Designing a nanobody against Alba, mutation by mutation

The target is the DNA/RNA-binding protein Alba from Nanoarchaeum equitans: MPEVFIGKKPLTNYVMAVVMQFMQGANEVVIKARGRNISRAVDVAERVRKRFLAGQVDVGDIKIDSEEVVDPATGQKRTVSTIEIKLVKK

The starting binder is a nanobody of 118 residues: QWQLVESGGGLVQAGGSLRLSCTASGFTVSRKVMGWYRQTAGNEREWVAFIFPSGRTFYADSVKGRFTISRDNAKNTVYLQMNSLKPEDTAVYYCATRRGPYSVDFSWGQGTPVTVSS

Folding the sequences together gives this model.
Amino acid sequence: MPEVFIGKKPLTNYVMAVVMQFMQGANEVVIKARGRNISRAVDVAERVRKRFLAGQVDVGDIKIDSEEVVDPATGQKRTVSTIEIKLVKK
Amino acid sequence: QWQLVESGGGLVQAGGSLRLSCTASGFTVSRKVMGWYRQTAGNEREWVAFIFPSGRTFYADSVKGRFTISRDNAKNTVYLQMNSLKPEDTAVYYCATRRGPYSVDFSWGQGTPVTVSS
């Protein structure tokens, strides 16, 4: 199953990665993000669904979770939220 | 080896028009999503327009109705026609395509500077 991990690049980079997976035959694509990138993942999903592939894909399952990360400089542990947004071909 | 060469930039007065060209080598522009981005000093590159293999086009809201992306498949060239130019359109303009079939990274040309004076 194709997955696109949302990071710091311009939003349209991720939008196009998702769009091209569908245009090349995928029936589902999962958008994954952590922490501050969760809002950006929702933005990517919405731009794909409403603008670039309007009428062709919809939001399927959404999974939320959390994970522990360790700051390598301080050894401090913190919890970050995670999201997986599945887009599905209609 | 993929190359993108932009041309057509220059100095133009507000309200004027300019056409940018991007000639590709090493791949066929009609088989890829091709795009234009722009960048001002100290800022991230801003998306301007895409043209898809199907010929469908998409534009950033800031340029919609003023800019037109097109291509000439025989010349393996993508164009950006810029009309009703504003000083806010001053930037270095880059032609772009994705580095690979599923990459989140783009290949860029060297850029062509556009200055719109008031």

The site is mostly helical. One stretch of Alba presents a nonpolar patch of Met16, Ala17, Val19, Met20 and Met23, with Lys9, Thr12, Asn13 and Tyr14 at one end and Gln21 and Gln24 at the other. Alba's Arg51, Phe52 and Gln56 lie alongside. The nanobody meets this surface with its three binding loops, CDR1 to CDR3, and part of its framework.

Residues are numbered sequentially along each chain, without an antibody numbering scheme, and both chains happen to have a Phe52. All structures and outcomes here are computed, so statements about binding reflect predicted interface quality and have not been checked by experiment. Each candidate is made from, and compared with, the best design so far, called the parent.

1. Phe52Ile replaces a CDR2 ring that rests against Alba's Met16, Val19, Met23 and Phe52. The modeled complex suggests that binding is about the same, and the parent stays. Of those partners, isoleucine keeps only Met23. New contacts nearby may compensate: binder Phe58 reaches target Met23 and Leu53, and binder Arg56 hydrogen-bonds to target Gln56.

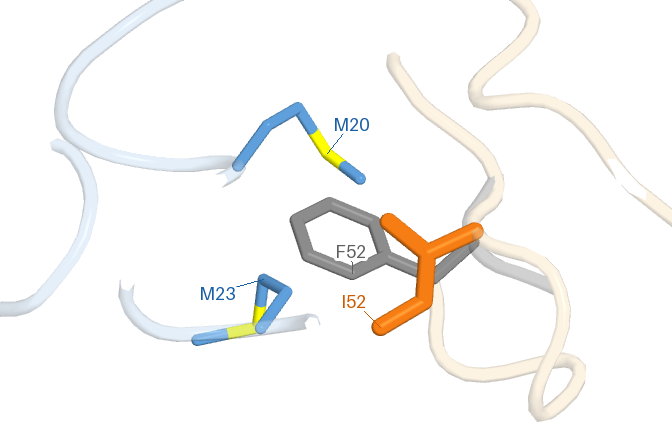
Phe52Ile with the old binder laid onto the new pose, showing the old side chain in gray, the new one in orange, and target Met20 and Met23 in blue. Dashes in these pictures mark polar contacts in a single prediction; the text follows the consensus of the predictions, so the two can differ.

2. Phe58Leu changes another CDR2 ring, one that lies against target Phe52. The predicted effect is a decrease in binding, so the mutation is dropped. The model cannot place this candidate reliably, leaving no new contacts to interpret. Leucine may be a poor substitute for the broad contact between two aromatic rings.

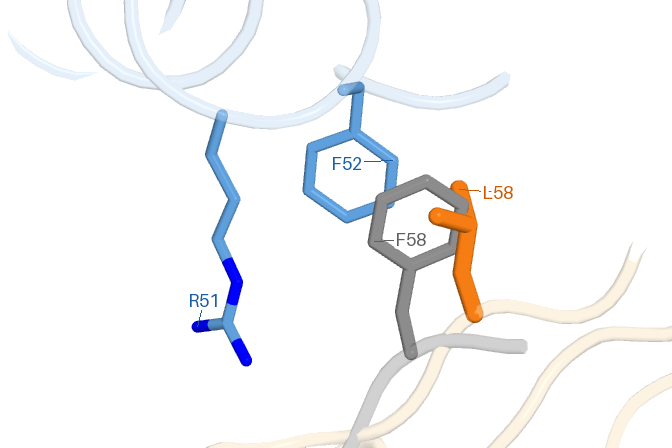
Phe58Leu beside target Arg51 and Phe52.

3. Val33Trp + Phe50Tyr alters a CDR1 valine touching target Met16 and Met20, and a CDR2 ring touching target Thr12, Met16 and Phe52. In silico, the pair should lower affinity, and it is not kept. The binding arrangement is again uncertain. Tryptophan's bulk or tyrosine's hydroxyl could disturb this largely nonpolar area, but their effects cannot be separated.

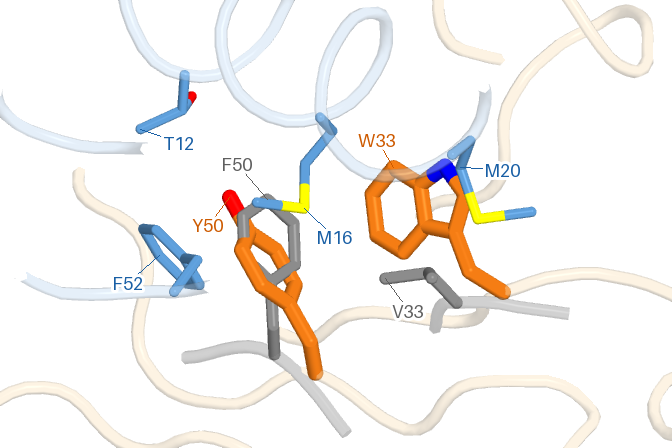
Val33Trp + Phe50Tyr with target Thr12, Met16, Met20 and Phe52.

4. Arg56Glu + Tyr102Asn reverses a CDR2 charge that grazes target Arg51, Phe52 and Gln56, and shrinks a CDR3 residue resting on target Gln21. The model suggests no real change in binding, so the parent stands. Glu56 has no lasting contact, Asn102 hydrogen-bonds to Gln21, and binder Tyr37 gains a hydrogen bond to target Asn13. Both mutated positions seem peripheral enough to accept these polar replacements.

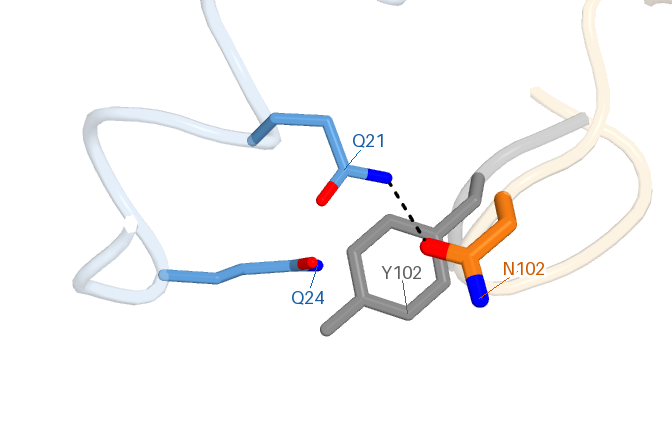
Tyr102Asn near target Gln21 and Gln24.

5. Arg98Ile removes a charge from CDR3, where the arginine leans on target Met20. Predicted binding increases, and this candidate becomes the parent. Ile98 covers target Met16, Ala17 and Met20, binder Pro53 reaches target Met23, and binder Pro101 gains a backbone hydrogen bond to target Gln21. A hydrocarbon side chain probably suits this patch because it buries nonpolar surface without pulling a charge out of water. The gain comes despite losing the salt bridge between binder Asp61 and target Arg51.

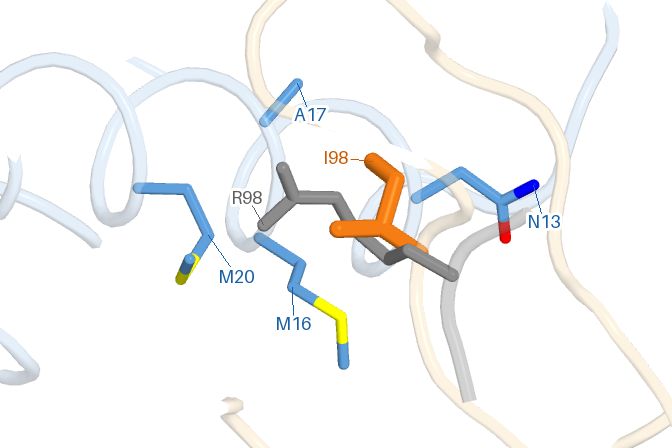
Arg98Ile with target Asn13, Met16, Ala17 and Met20.

6. Thr97Val swaps a hydroxyl for a methyl group in a CDR3 residue that only brushes target Met16. In silico, this should lower affinity, so threonine stays. Val97 makes no consistent contact, and packing shifts elsewhere, with binder Val33 losing target Met16 and binder Phe50 losing target Thr12 while other contacts form. The threonine may matter indirectly, by helping to shape the loop.

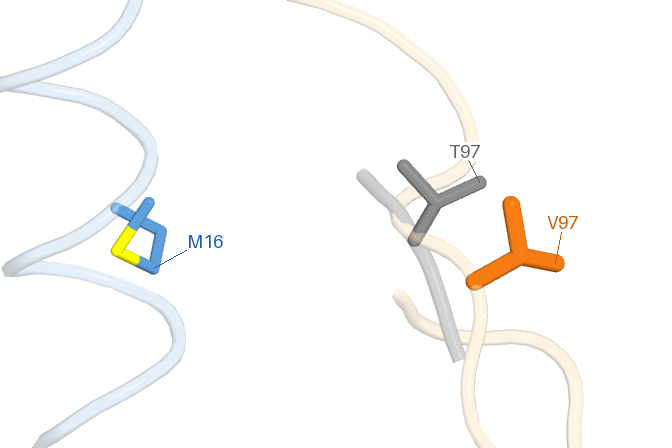
Thr97Val beside target Met16.

7. Val33Pro puts a rigid ring at the CDR1 position touching target Met16 and Met20. The modeled complex suggests that binding is essentially unchanged, and valine is retained. Proline touches the same two methionines, so another compact nonpolar residue apparently does the same job.

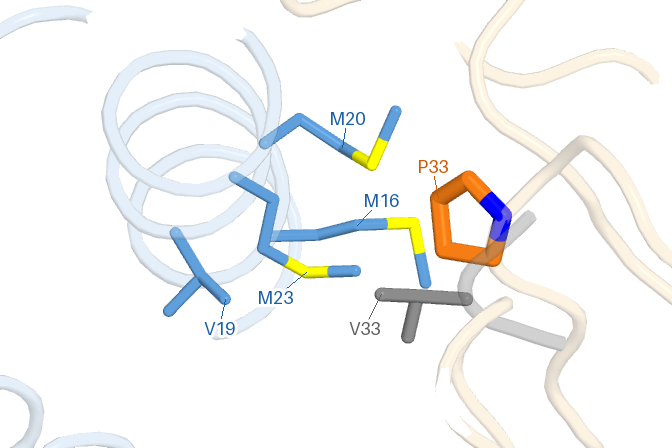
Val33Pro with target Met16, Val19, Met20 and Met23.

8. Ile98Leu + Tyr102Ser reshapes the side chain on target Met16, Ala17 and Met20, and trims a tyrosine that now only skims target Gln21. The prediction is a slight increase in binding, and both mutations pass into the new parent. Leu98 keeps the same three partners, and Ser102 remains at the fringe of Gln21. The contacts do not explain this small gain, and neither mutation can be credited alone.

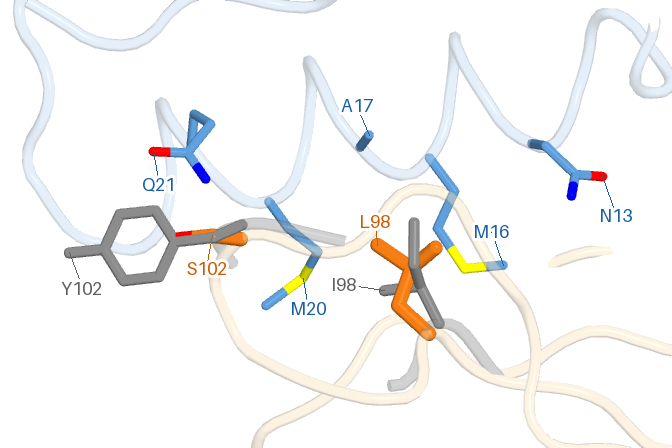
Ile98Leu + Tyr102Ser with target Asn13, Met16, Ala17, Met20 and Gln21.

9. Leu98Arg puts the original arginine back where leucine covers target Met16, Ala17 and Met20. In silico, affinity should fall sharply, and the parent stays. Arg98 still reaches both methionines but loses Ala17, and binder Pro53 loses target Met23. The salt bridge from binder Asp61 to target Arg51 returns without rescuing the design. As in candidate 5, the likely lesson is that this nonpolar patch is a costly place for a charge.

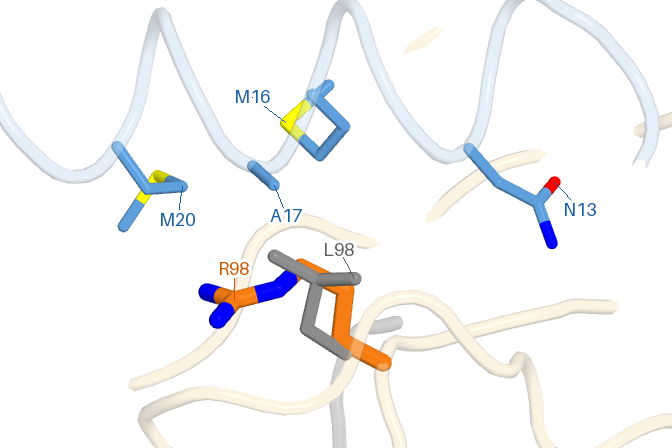
Leu98Arg with target Asn13, Met16, Ala17 and Met20.

10. Leu98Phe brings an aromatic ring to the same position over target Met16, Ala17 and Met20. The modeled complex suggests tighter binding, making this the new parent. Phe98 holds all three contacts and adds target Asn13. Binder Pro101 reaches target Ala17 and binder Asp61 regains its salt bridge, although binder Val33 loses its packing against the methionines. The broader ring probably covers the helix more fully while remaining nonpolar.

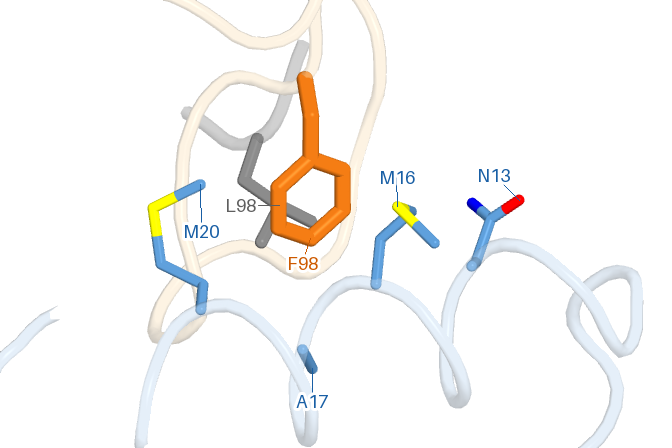
Leu98Phe with target Asn13, Met16, Ala17 and Met20.

11. Val104Asp changes a CDR3 valine that sits against target Lys9, Asn13, Tyr14 and Ala17, with backbone hydrogen bonds to the first two. The predicted change in binding is negligible, so valine stays. Asp104 forms a salt bridge with Lys9 and keeps the backbone bond to Asn13, but no longer packs against Asn13, Tyr14 or Ala17. The new charge pair plausibly offsets the lost packing.

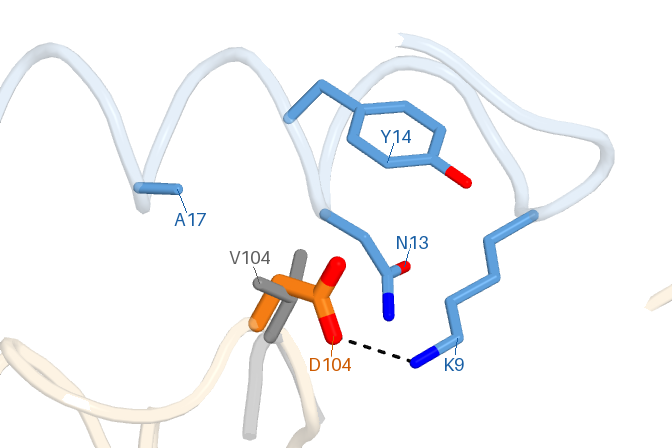
Val104Asp among target Lys9, Asn13, Tyr14 and Ala17.

12. Val33Leu + Phe98Leu enlarges a residue now in faint contact with target Met16 and Met20, and removes the ring spanning target Asn13, Met16, Ala17 and Met20. In silico, the pair should lower affinity greatly, and it is discarded. Leu33 touches Met16, while Leu98 holds only Met20. Leu98 had three partners in candidate 8, which differs only in having Val33, so the larger residue at 33 may be crowding it off the patch.

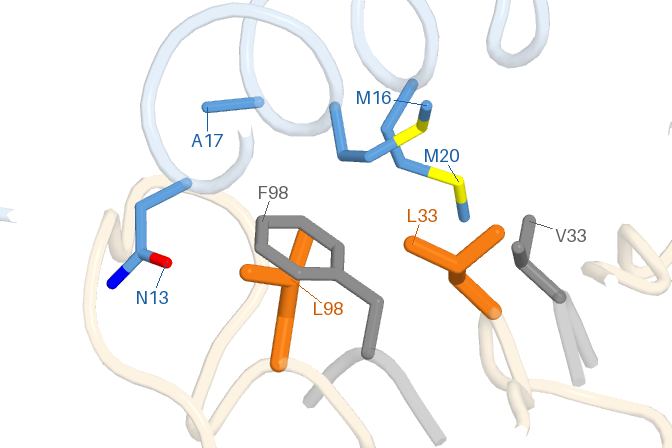
Val33Leu + Phe98Leu with target Asn13, Met16, Ala17 and Met20.

13. Asp105Ser removes the CDR3 carboxylate that forms a salt bridge with target Lys9. The model suggests that binding stays about level, and the parent is kept. Ser105 makes only a glancing contact with target Asn13. The bridge therefore seems to contribute little, as is common for charge pairs that water can also satisfy.

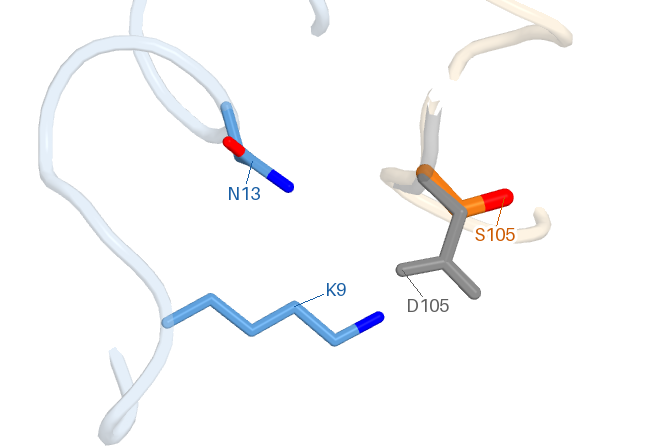
Asp105Ser near target Lys9 and Asn13.

14. Asp105Tyr replaces the same partner of target Lys9 with a large aromatic residue. The prediction is a large decrease in binding, so aspartate stays. Tyr105 hardly reaches Lys9, binder Phe98 loses target Asn13 and Ala17, and binder Val33 picks up target Met16, Met20 and Met23. Since serine is tolerated, the lost bridge is an unlikely explanation. More probably, the added bulk shifts how CDR3 sits on the helix.

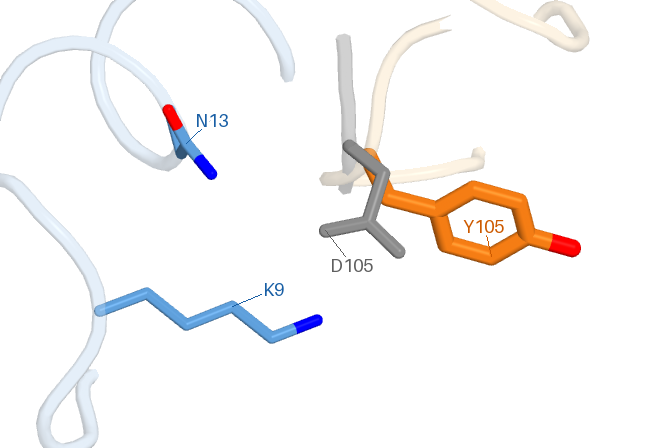
Asp105Tyr near target Lys9 and Asn13.

15. Val104Ile adds one carbon to the side chain lying against target Lys9, Asn13, Tyr14 and Ala17. In silico, this should not alter affinity appreciably, and the parent stands. Ile104 preserves all four packing contacts and the backbone bond to Asn13, although the backbone bonds from binder positions 103 and 104 to Lys9 disappear. There seems to be room for the extra carbon but no net reward.

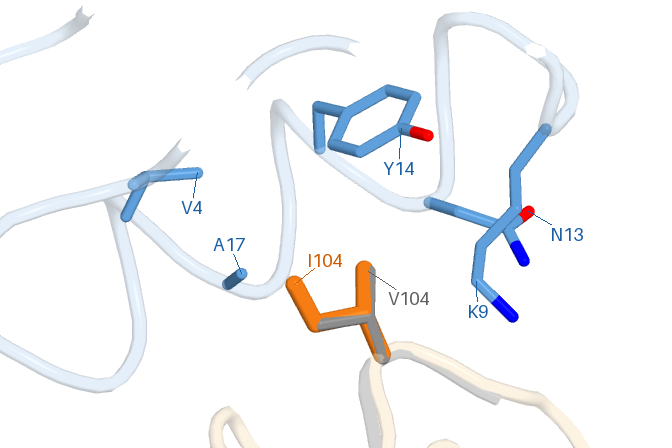
Val104Ile among target Val4, Lys9, Asn13, Tyr14 and Ala17.

16. Ser103Trp + Val104Gln changes two CDR3 neighbors that make backbone hydrogen bonds to target Lys9, with the valine also contacting target Asn13, Tyr14 and Ala17. The modeled complex suggests much looser binding, and neither mutation is kept. Trp103 lands on target Met20 and Gln24, Gln104 retains only the backbone bond to Lys9, and binder Phe98 loses Asn13. The loop appears to rearrange at the expense of its earlier packing, though either mutation could be responsible.

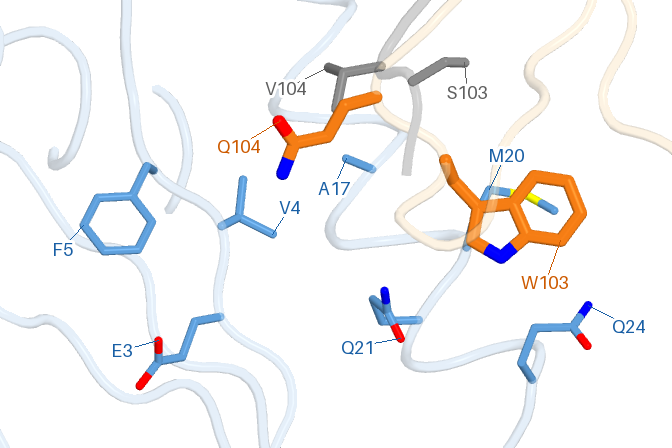
Ser103Trp + Val104Gln with target Glu3, Val4, Phe5, Ala17, Met20, Gln21 and Gln24.

17. Val104Thr puts a hydroxyl in place of one methyl group on the valine contacting target Lys9, Asn13, Tyr14 and Ala17. Predicted binding decreases, and valine stays. Thr104 hydrogen-bonds to Lys9 and keeps the backbone bond to Asn13, but packs only against Tyr14. A neutral hydrogen bond may repay less of the lost packing than aspartate's salt bridge does in candidate 11.

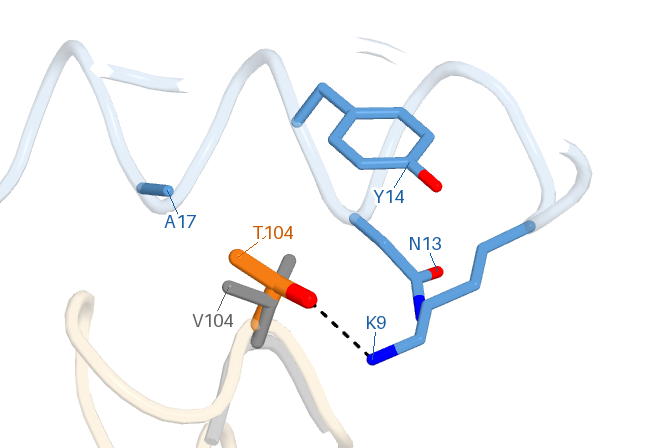
Val104Thr among target Lys9, Asn13, Tyr14 and Ala17.

18. Phe58Tyr adds a hydroxyl to the CDR2 ring resting on target Arg51 and Phe52. In silico, affinity should drop steeply, so the parent is retained. Tyr58 keeps both contacts and even hydrogen-bonds to the backbone of target Phe52, but binder Trp47 loses that residue and binder Phe50 loses target Thr12. Accommodating the hydroxyl may disturb the neighboring rings, though the contacts do not fully explain so large a loss.

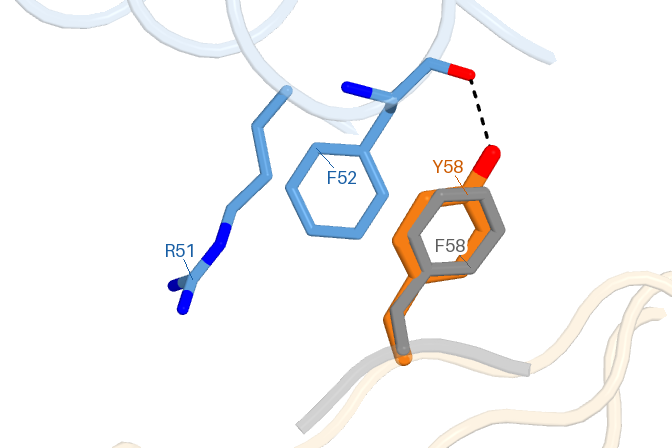
Phe58Tyr beside target Arg51 and Phe52.

19. Arg56Trp places a large ring at the CDR2 position that lightly touches target Arg51, Phe52 and Gln56. The modeled complex suggests looser binding, and arginine stays. Trp56 settles against Gln56, while binder Pro53 loses target Met23 and binder Phe98 loses target Met20. A contact gained at the rim seems to cost more useful ones on the central patch.

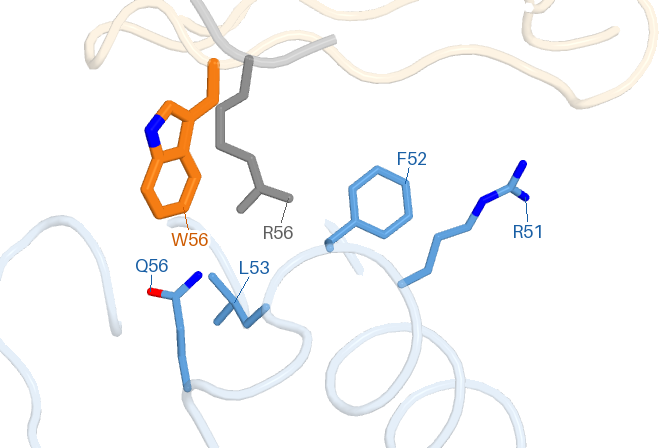
Arg56Trp with target Arg51, Phe52, Leu53 and Gln56.

The best design overall is candidate 10, which differs from the start by Arg98Phe + Tyr102Ser. Its interface is modeled with confidence, and it is predicted to bind far better than the starting nanobody.

Its sequence is: QWQLVESGGGLVQAGGSLRLSCTASGFTVSRKVMGWYRQTAGNEREWVAFIFPSGRTFYADSVKGRFTISRDNAKNTVYLQMNSLKPEDTAVYYCATFRGPSSVDFSWGQGTPVTVSS

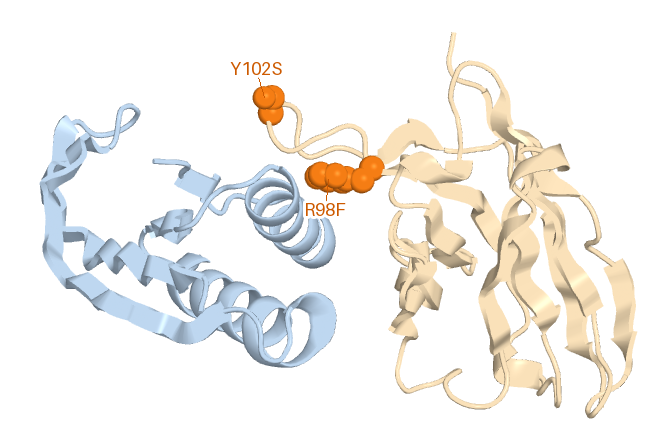
The final complex, with Alba in pale blue, the nanobody in pale orange, and the side chains changed by Arg98Phe + Tyr102Ser as orange spheres.

Above all, the predictions favor nonpolar cover for Alba's Met16, Ala17 and Met20. Binder position 98 supplies it, with phenylalanine doing best, leucine and isoleucine behind, and arginine worst among those tried. Binder Pro101, Pro53 and Phe52 extend that cover as far as target Met23, although isoleucine can stand in at 52. A second group, binder Trp47, Phe50 and Phe58, gathers around target Phe52. Position 58 is particularly selective, favoring phenylalanine over both leucine and tyrosine.

Near target Lys9 and Tyr14, the predictions favor valine or isoleucine at binder position 104, or an aspartate that trades packing for a salt bridge, over threonine. They also favor compact side chains beside the main contacts: valine or proline at binder position 33, threonine at 97, and aspartate or serine at 105.

The changes to avoid, on these predictions, are a positive charge on the methionine patch, a hydroxyl on the ring at 58, and bulky aromatics at 56 or 105. Larger residues at 33 and 103 are suspect too, though they appear only in paired mutations. An extra hydrogen bond or salt bridge is no guarantee of better predicted binding to Alba, so judge each one by what happens to the nonpolar packing around it.